Designing a helical minibinder against ribosomal protein uS17

An exposed β-sheet surface poses a mixed chemical problem: nonpolar side chains lie among charges, hydroxyls and backbone groups, and a binder has to cover the former without stranding the latter away from water. The site considered here, on small ribosomal subunit protein uS17 from Verrucomicrobiota, consists of such strands and an adjoining C-terminal tail. All structures and binding outcomes below are computed predictions, and none is an experimental measurement.

Target sequence: MSERNSRKDLIGIVSSRSGDKTIKVTYFYKIPHPLYKKEIKRKTVLHVHDDKNECKVGDKVEVMETRPLSKLKRWRVVRVVETAPTI

Starting 90-residue minibinder: MHHKRELSKDDREMYIQFKKRADAMENYLRRVRRRNGEKFADLIREMSINLREFRRNLDLFAETADDDVYERAMAFYDELARIIREIRSQ

Predicted complex (target, then binder):
């Protein structure tokens, strides 16, 4: 099984901090409607490990699927794609 | 309405956090308008429009729990971030 088929990188927006080294990231995706011939949009909230405590609400981040770090935490921050502007 | 659509805990926290950011962006816009209104007139106008739409769609999301509405709000947020970066770069 190739490595690229076993892991998924997603880009989402940090929507809250959940405590030490944990953030919530909102990610949008599309699925086909089970009865209709069109796609519907869905959102999910990912529980993400932020090892460096560097992510802020509004940052756009790339996250990678990882082995479960806790019951809900199955992702880690790869990089901050775009920081929320300082104002 | 006798059945309220309640946001999930995560969605409520997200709404609260982005509402706070909208307020901060509003205050920033007012500072830029006061200090450099002529220099940034076009960007201020663009920011005003996007900020109004961001707030409107955040509030609509809170009322409807509609993920398409939230996605639309985030598109306005992305535009606001671009505008603020452009102002700050000058």
């Amino acid at each position: 099984m190739s490595e690229r088929n076993s892991r998924k990188d997603l880009i989402g927006i940090v929507s809250s901090r959940s405590g030490d080294k944990t953030i919530k990231v909102t990610y949008f995706y599309k699925i086909p409607h089970p009865l209709y011939k069109k796609e519907i949009k869905r959102k999910t909230v990912l529980h993400v490990h932020d090892d460096k405590n560097e992510c802020k609400v509004g940052d756009k981040v790339e996250v990678m699927e990882t082995r479960p770090l806790s019951k809900l935490k199955r992702w880690r921050v790869v990089r901050v794609v775009e920081t929320a502007p300082t104002i | 309405m006798h059945h309220k659509r309640e946001l999930s805990k995560d969605d409520r926290e997200m709404y609260i956090q982005f509402k706070k950011r909208a307020d901060a962006m509003e205050n920033y816009l007012r500072r830029v308008r006061r200090r450099n209104g002529e220099k940034f007139a076009d960007l201020i106008r663009e920011m005003s429009i996007n900020l109004r739409e961001f707030r409107r769609n955040l509030d609509l999301f809170a009322e409807t729990a509609d993920d398409d509405v939230y996605e639309r709000a985030m598109a306005f947020y992305d535009e606001l971030a671009r505008i603020i970066r452009e102002i700050r770069s000058q």

The binder meets the target with its first and third helices. Its acidic side chains pair with target K24, K41, K43 and K60, its central residues lie across the strands near target S15, T26, F28 and V57, and the far ends of both helices meet the tail around target P85 and I87. Mutations always refer to the binder, and each design is made from, and compared with, the best design so far.

E13K ranks lower than the starting design. Binder E13, in the first helix, rests against target S16, whereas the lysine hardly reaches it, and binder F18 also loses contact with target S15. A plausible reason is that the mutation places a positive charge near target K24, where an acid is better suited.

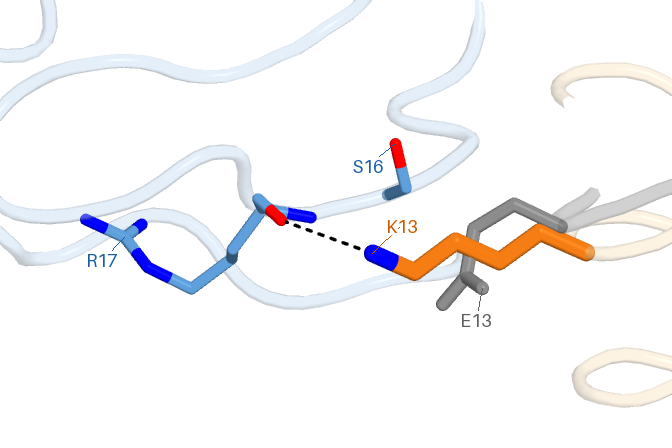
E13K is shown near target S16 and R17, with the old side chain in gray, the new one in orange and target residues in blue. Throughout, dashed lines are the polar contacts of just the one model drawn; the text counts only contacts that most of the models share.

D10M+D68Y is less likely to bind, by the model. In the first helix, methionine preserves the packing of binder D10 against target K24 and V45 but cannot form its salt bridge with K24. In the third helix, binder Y68 leans on target K41, which D68 only grazes. The lost charge pair may outweigh the added packing, although neither mutation is tested alone.

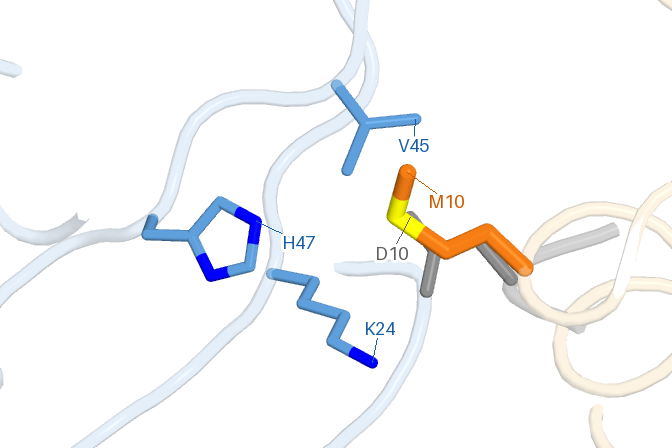
D10M is shown with target K24, V45 and H47.

E13D ranks about level with the starting design and is not kept. The shorter acid gives up packing against target S16 and forms a salt bridge with target K24. Taken with the lysine result, this suggests that charge matters more than length at binder position 13.

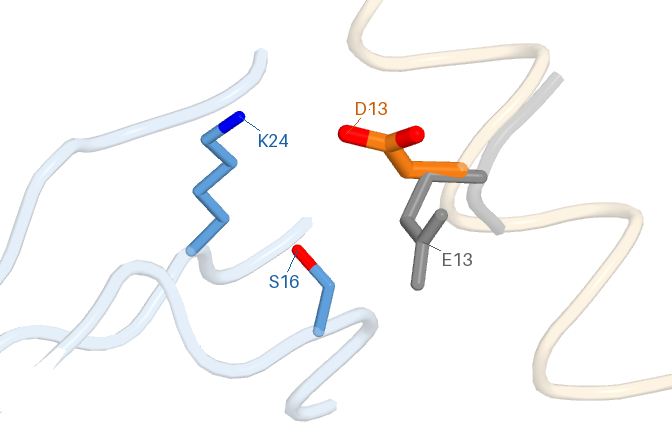
E13D is shown beside target S16 and K24.

A81S leaves the ranking essentially unchanged, and the starting design stays in place. Alanine and serine at this third-helix position both sit against target P85, so the contact appears to tolerate a small polar side chain without profiting from the hydroxyl.

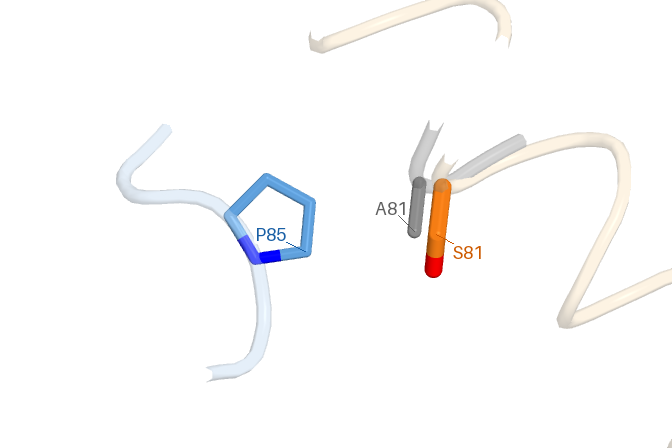
A81S is shown next to target P85.

Q17N is expected to be a stronger binder and becomes the best design so far. Binder Q17, in the first helix, lies against target V57. Asparagine keeps that contact and adds a hydrogen bond to the backbone of target S15, while binder R21 gains contact with V57. Shortening the side chain by one methylene probably puts the amide at a better distance from the strand backbone.

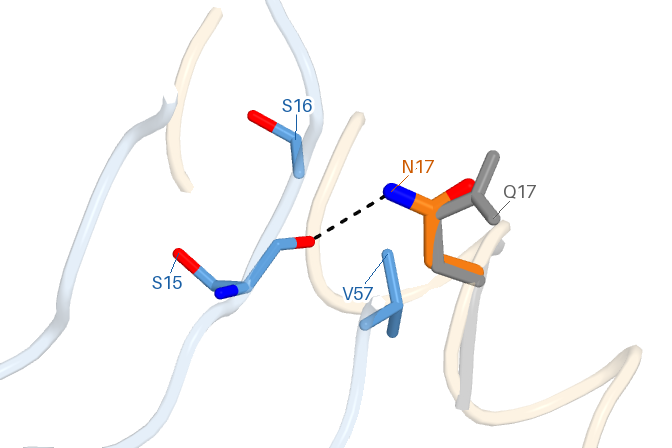
Q17N is shown with target S15, S16 and V57.

R85K, made on the Q17N design, is about as likely to bind, by the model, and is not adopted. Near the end of the third helix, lysine reproduces the arginine's salt bridge with target E82, its hydrogen bond to the backbone of target T83 and its contact with target P85. Only the packing against E82 goes, so either long, positive side chain seems adequate.

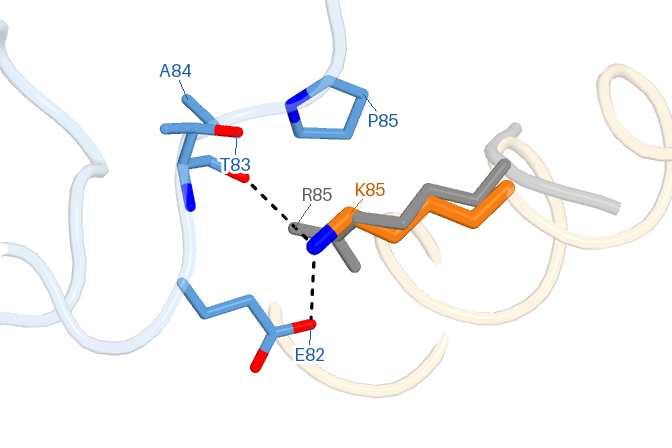
R85K is shown alongside target E82, T83, A84 and P85.

With Y77T, the design ranks lower. Binder Y77 extends from the third helix to cover target G58 and hydrogen-bond to its backbone. Threonine makes no lasting contact with the target, and binder R21 slips away from target V57. Glycine leaves the backbone exposed, and threonine, despite its hydroxyl, is probably too short to reach it.

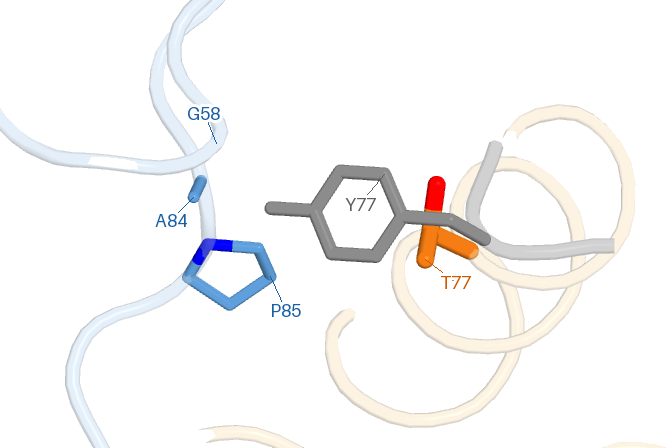
Y77T is shown with target G58, A84 and P85.

E13G+M25E ranks far lower. In the best design so far, binder E13 hydrogen-bonds to target S16 and pairs with target K24, while binder M25 lies against target I87. The mutant cannot be placed reliably on the target, so its contacts are unknown. Glycine removes the acid and may loosen the first helix, and glutamate brings a charge to a nonpolar contact. Either or both could be responsible.

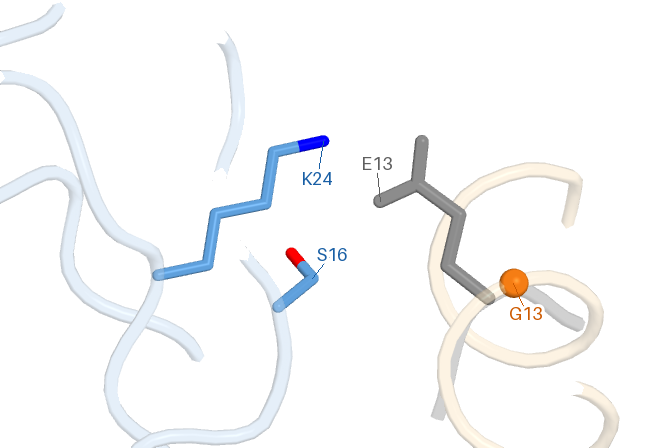
E13G is shown near target S16 and K24, with the variant overlaid on the earlier design's pose.

R33M makes no appreciable difference to the ranking and is left out. Neither arginine nor methionine at this first-helix position holds a contact with the target, consistent with a site outside the interface.

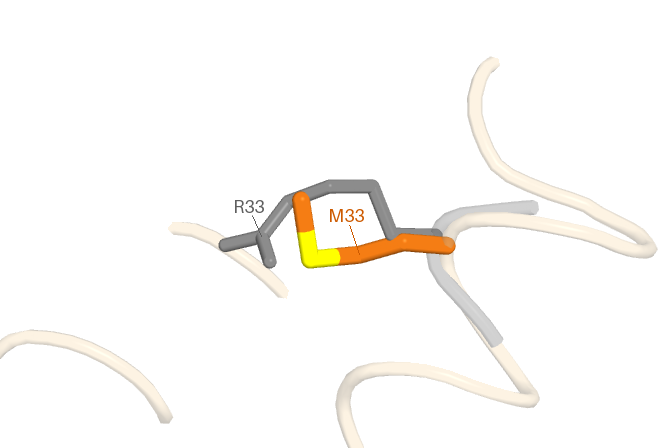
R33M is shown with no target residue close enough to be drawn.

R85F is expected to be a weaker binder. The ring settles against target T83 and P85, but it can form neither the arginine's salt bridge with target E82 nor its hydrogen bond to the T83 backbone. Binder M14 also loses contact with target K43. Nonpolar packing alone appears to be a poor substitute for polar contact with the tail.

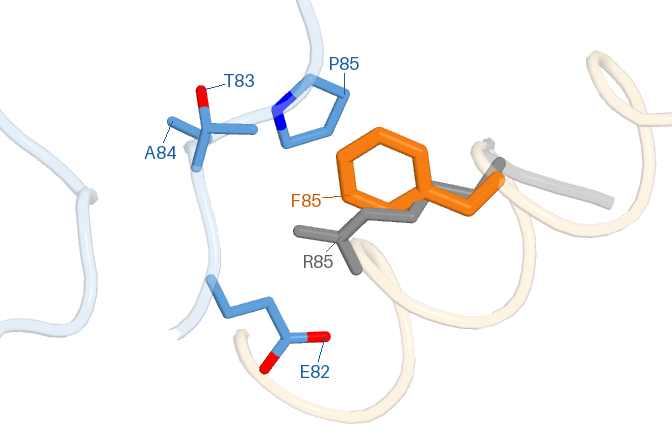
R85F is shown beside target E82, T83, A84 and P85.

By the model, I84T+R85K is less likely to bind. Binder I84, in the third helix, spans target P85 and I87, whereas threonine reaches only P85. Binder K85 retains the polar contacts with target E82 and T83 but not the arginine's packing. Because R85K alone is neutral on the same design, the smaller, more polar threonine is the likelier cause, perhaps in concert with the lysine.

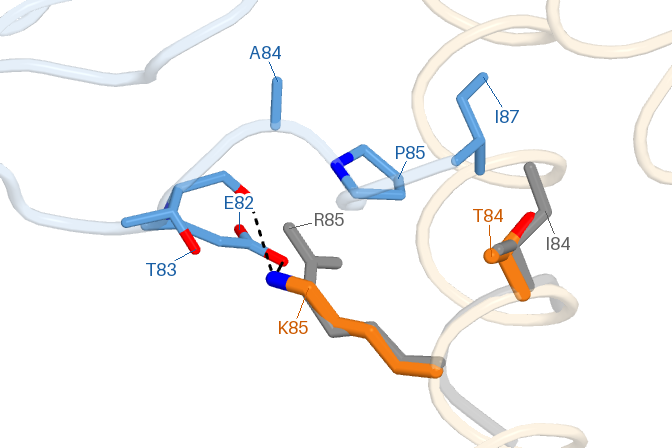
I84T+R85K is shown with target E82, T83, A84, P85 and I87.

F61Y ranks about the same as the best design so far and is not retained. From the second helix, either ring only brushes target K43, and the added hydroxyl finds no partner on the target. Binder M14 loses its contact with K43 here too, without evident cost.

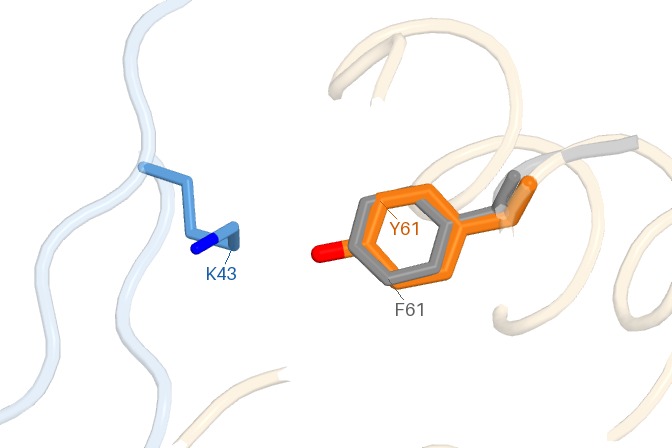
F61Y is shown near target K43.

With A24T, expected binding is neither stronger nor weaker, and alanine stays. Both residues touch target I87 from the first helix, which suggests room for a slightly larger side chain but little to gain from one.

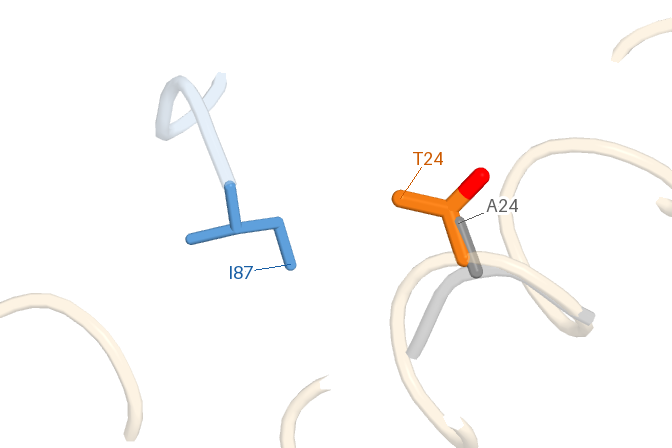
A24T is shown next to target I87.

D10Y+Y70K ranks lower. Binder Y10 keeps contact with target K24 and V45 and reaches target H47, but the salt bridge with K24 is gone. In the third helix, binder Y70 lies against target F28 and K43, whereas lysine touches only target T26. Binder M14 also parts from T26 and K43, and binder R21 from target V57. The mutations are not separated, but together they make the binder more positive opposite target lysines and remove packing against F28, both plausible penalties.

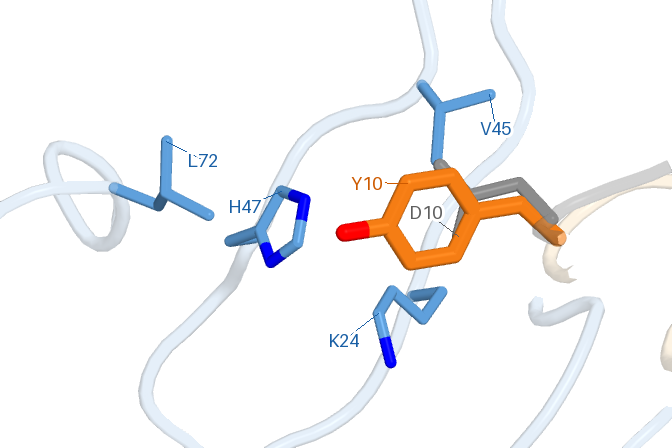
D10Y is shown with target K24, V45, H47 and L72.

M14I+A81S is more likely to bind, by the model, and both mutations join Q17N in the best design so far. Binder M14, in the first helix, touches target S15, T26 and K43, while isoleucine touches only K43. Binder S81 keeps the alanine's contact with target P85. Elsewhere, binder D67 gains packing against target R42 and a hydrogen bond to the K43 backbone, and binder R21 leaves target V57. The earlier neutral result for A81S points toward M14I, although it comes from a design lacking Q17N. The isoleucine's own contacts do not explain the gain, but its compact shape may let the third helix seat more closely.

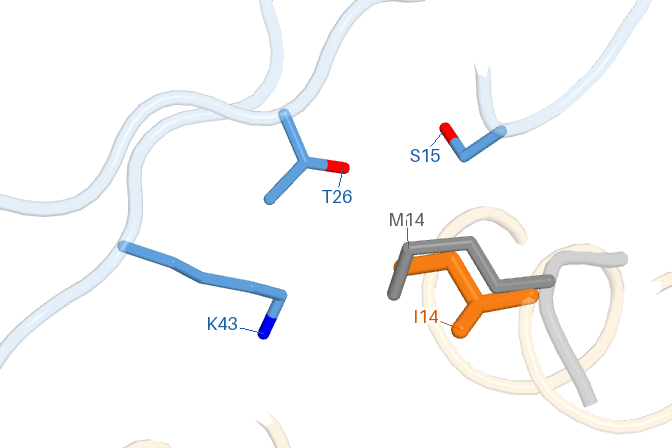
M14I is shown with target S15, T26 and K43.

Y70I ranks higher and is carried forward. In the preceding design, binder Y70 lies against target T26, F28 and K43 and hydrogen-bonds to T26. Isoleucine keeps only the contacts with F28 and K43, so no new interaction at this position accounts for the result. A smaller nonpolar side chain may fit more easily against the aromatic ring and the lysine's hydrocarbon stem, both of which K70 fails to engage.

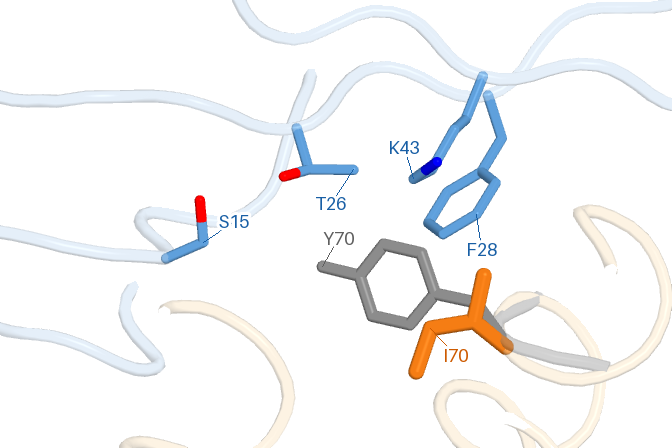
Y70I is shown among target S15, T26, F28 and K43.

D67S+R85Y ranks about level with the best design so far and is not adopted. Early in the third helix, serine still touches target R42 and K43 but loses the aspartate's salt bridge and backbone hydrogen bond with K43, and binder I14 also loses that lysine. Binder Y85 gives up the arginine's contacts with target E82, but hydrogen-bonds to both the backbone and side chain of target T83 and rests on target P85. Gains and losses may cancel. Unlike phenylalanine, tyrosine preserves the bond to the T83 backbone, hinting that this matters more than a positive charge.

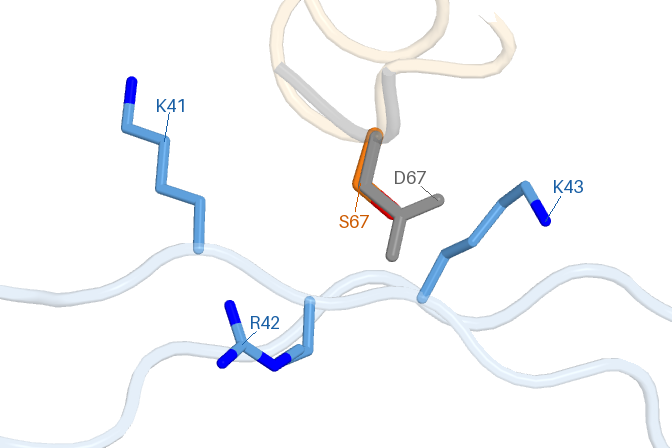
D67S is shown beside target K41, R42 and K43.

The best design overall carries M14I+Q17N+Y70I+A81S. It ranks far higher than the starting design, and its interface is predicted with confidence.

Final sequence: MHHKRELSKDDREIYINFKKRADAMENYLRRVRRRNGEKFADLIREMSINLREFRRNLDLFAETADDDVIERAMAFYDELSRIIREIRSQ

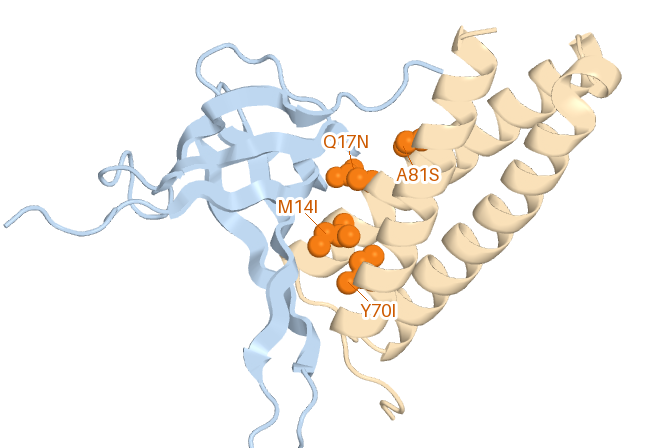
The whole final complex is shown with the target in pale blue, the binder in pale orange and the side chains of M14I+Q17N+Y70I+A81S as orange spheres.

Over the strands of this target, the predictions favor compact nonpolar side chains flanked by polar groups that reach the backbone. In the final model, binder I14 and I70 together cover target T26, F28 and K43, with binder F18 and M74, which are never varied, extending the packing to target I13. A short amide at binder position 17 suits the backbone of target S15, and a long tyrosine at position 77 suits that of target G58.

Around this center, the favored design sets acids against the target's lysines: binder D10 and E13 with K24, D11 and D67 with K43, and D78 with K60. The evidence is most direct at position 13, where either acid serves. D10 is replaced only in double mutants, both of which rank lower, while loss of D67 is tolerated alongside R85Y. At the tail, the predictions favor nonpolar cover for target P85 and I87 from binder I84 and probably M25, and a hydrogen-bond donor at binder position 85 for the backbone of target T83. The small residues tried at binder positions 24 and 81 appear interchangeable.

The changes to avoid, by the model, are those that add positive charge or remove an acid near target K24, shorten binder Y77 to threonine, or leave binder position 85 unable to hydrogen-bond. With less certainty, because they occur only in paired mutations, the predictions also disfavor glycine at binder position 13 and charged or small polar residues at the packing positions 25, 70 and 84.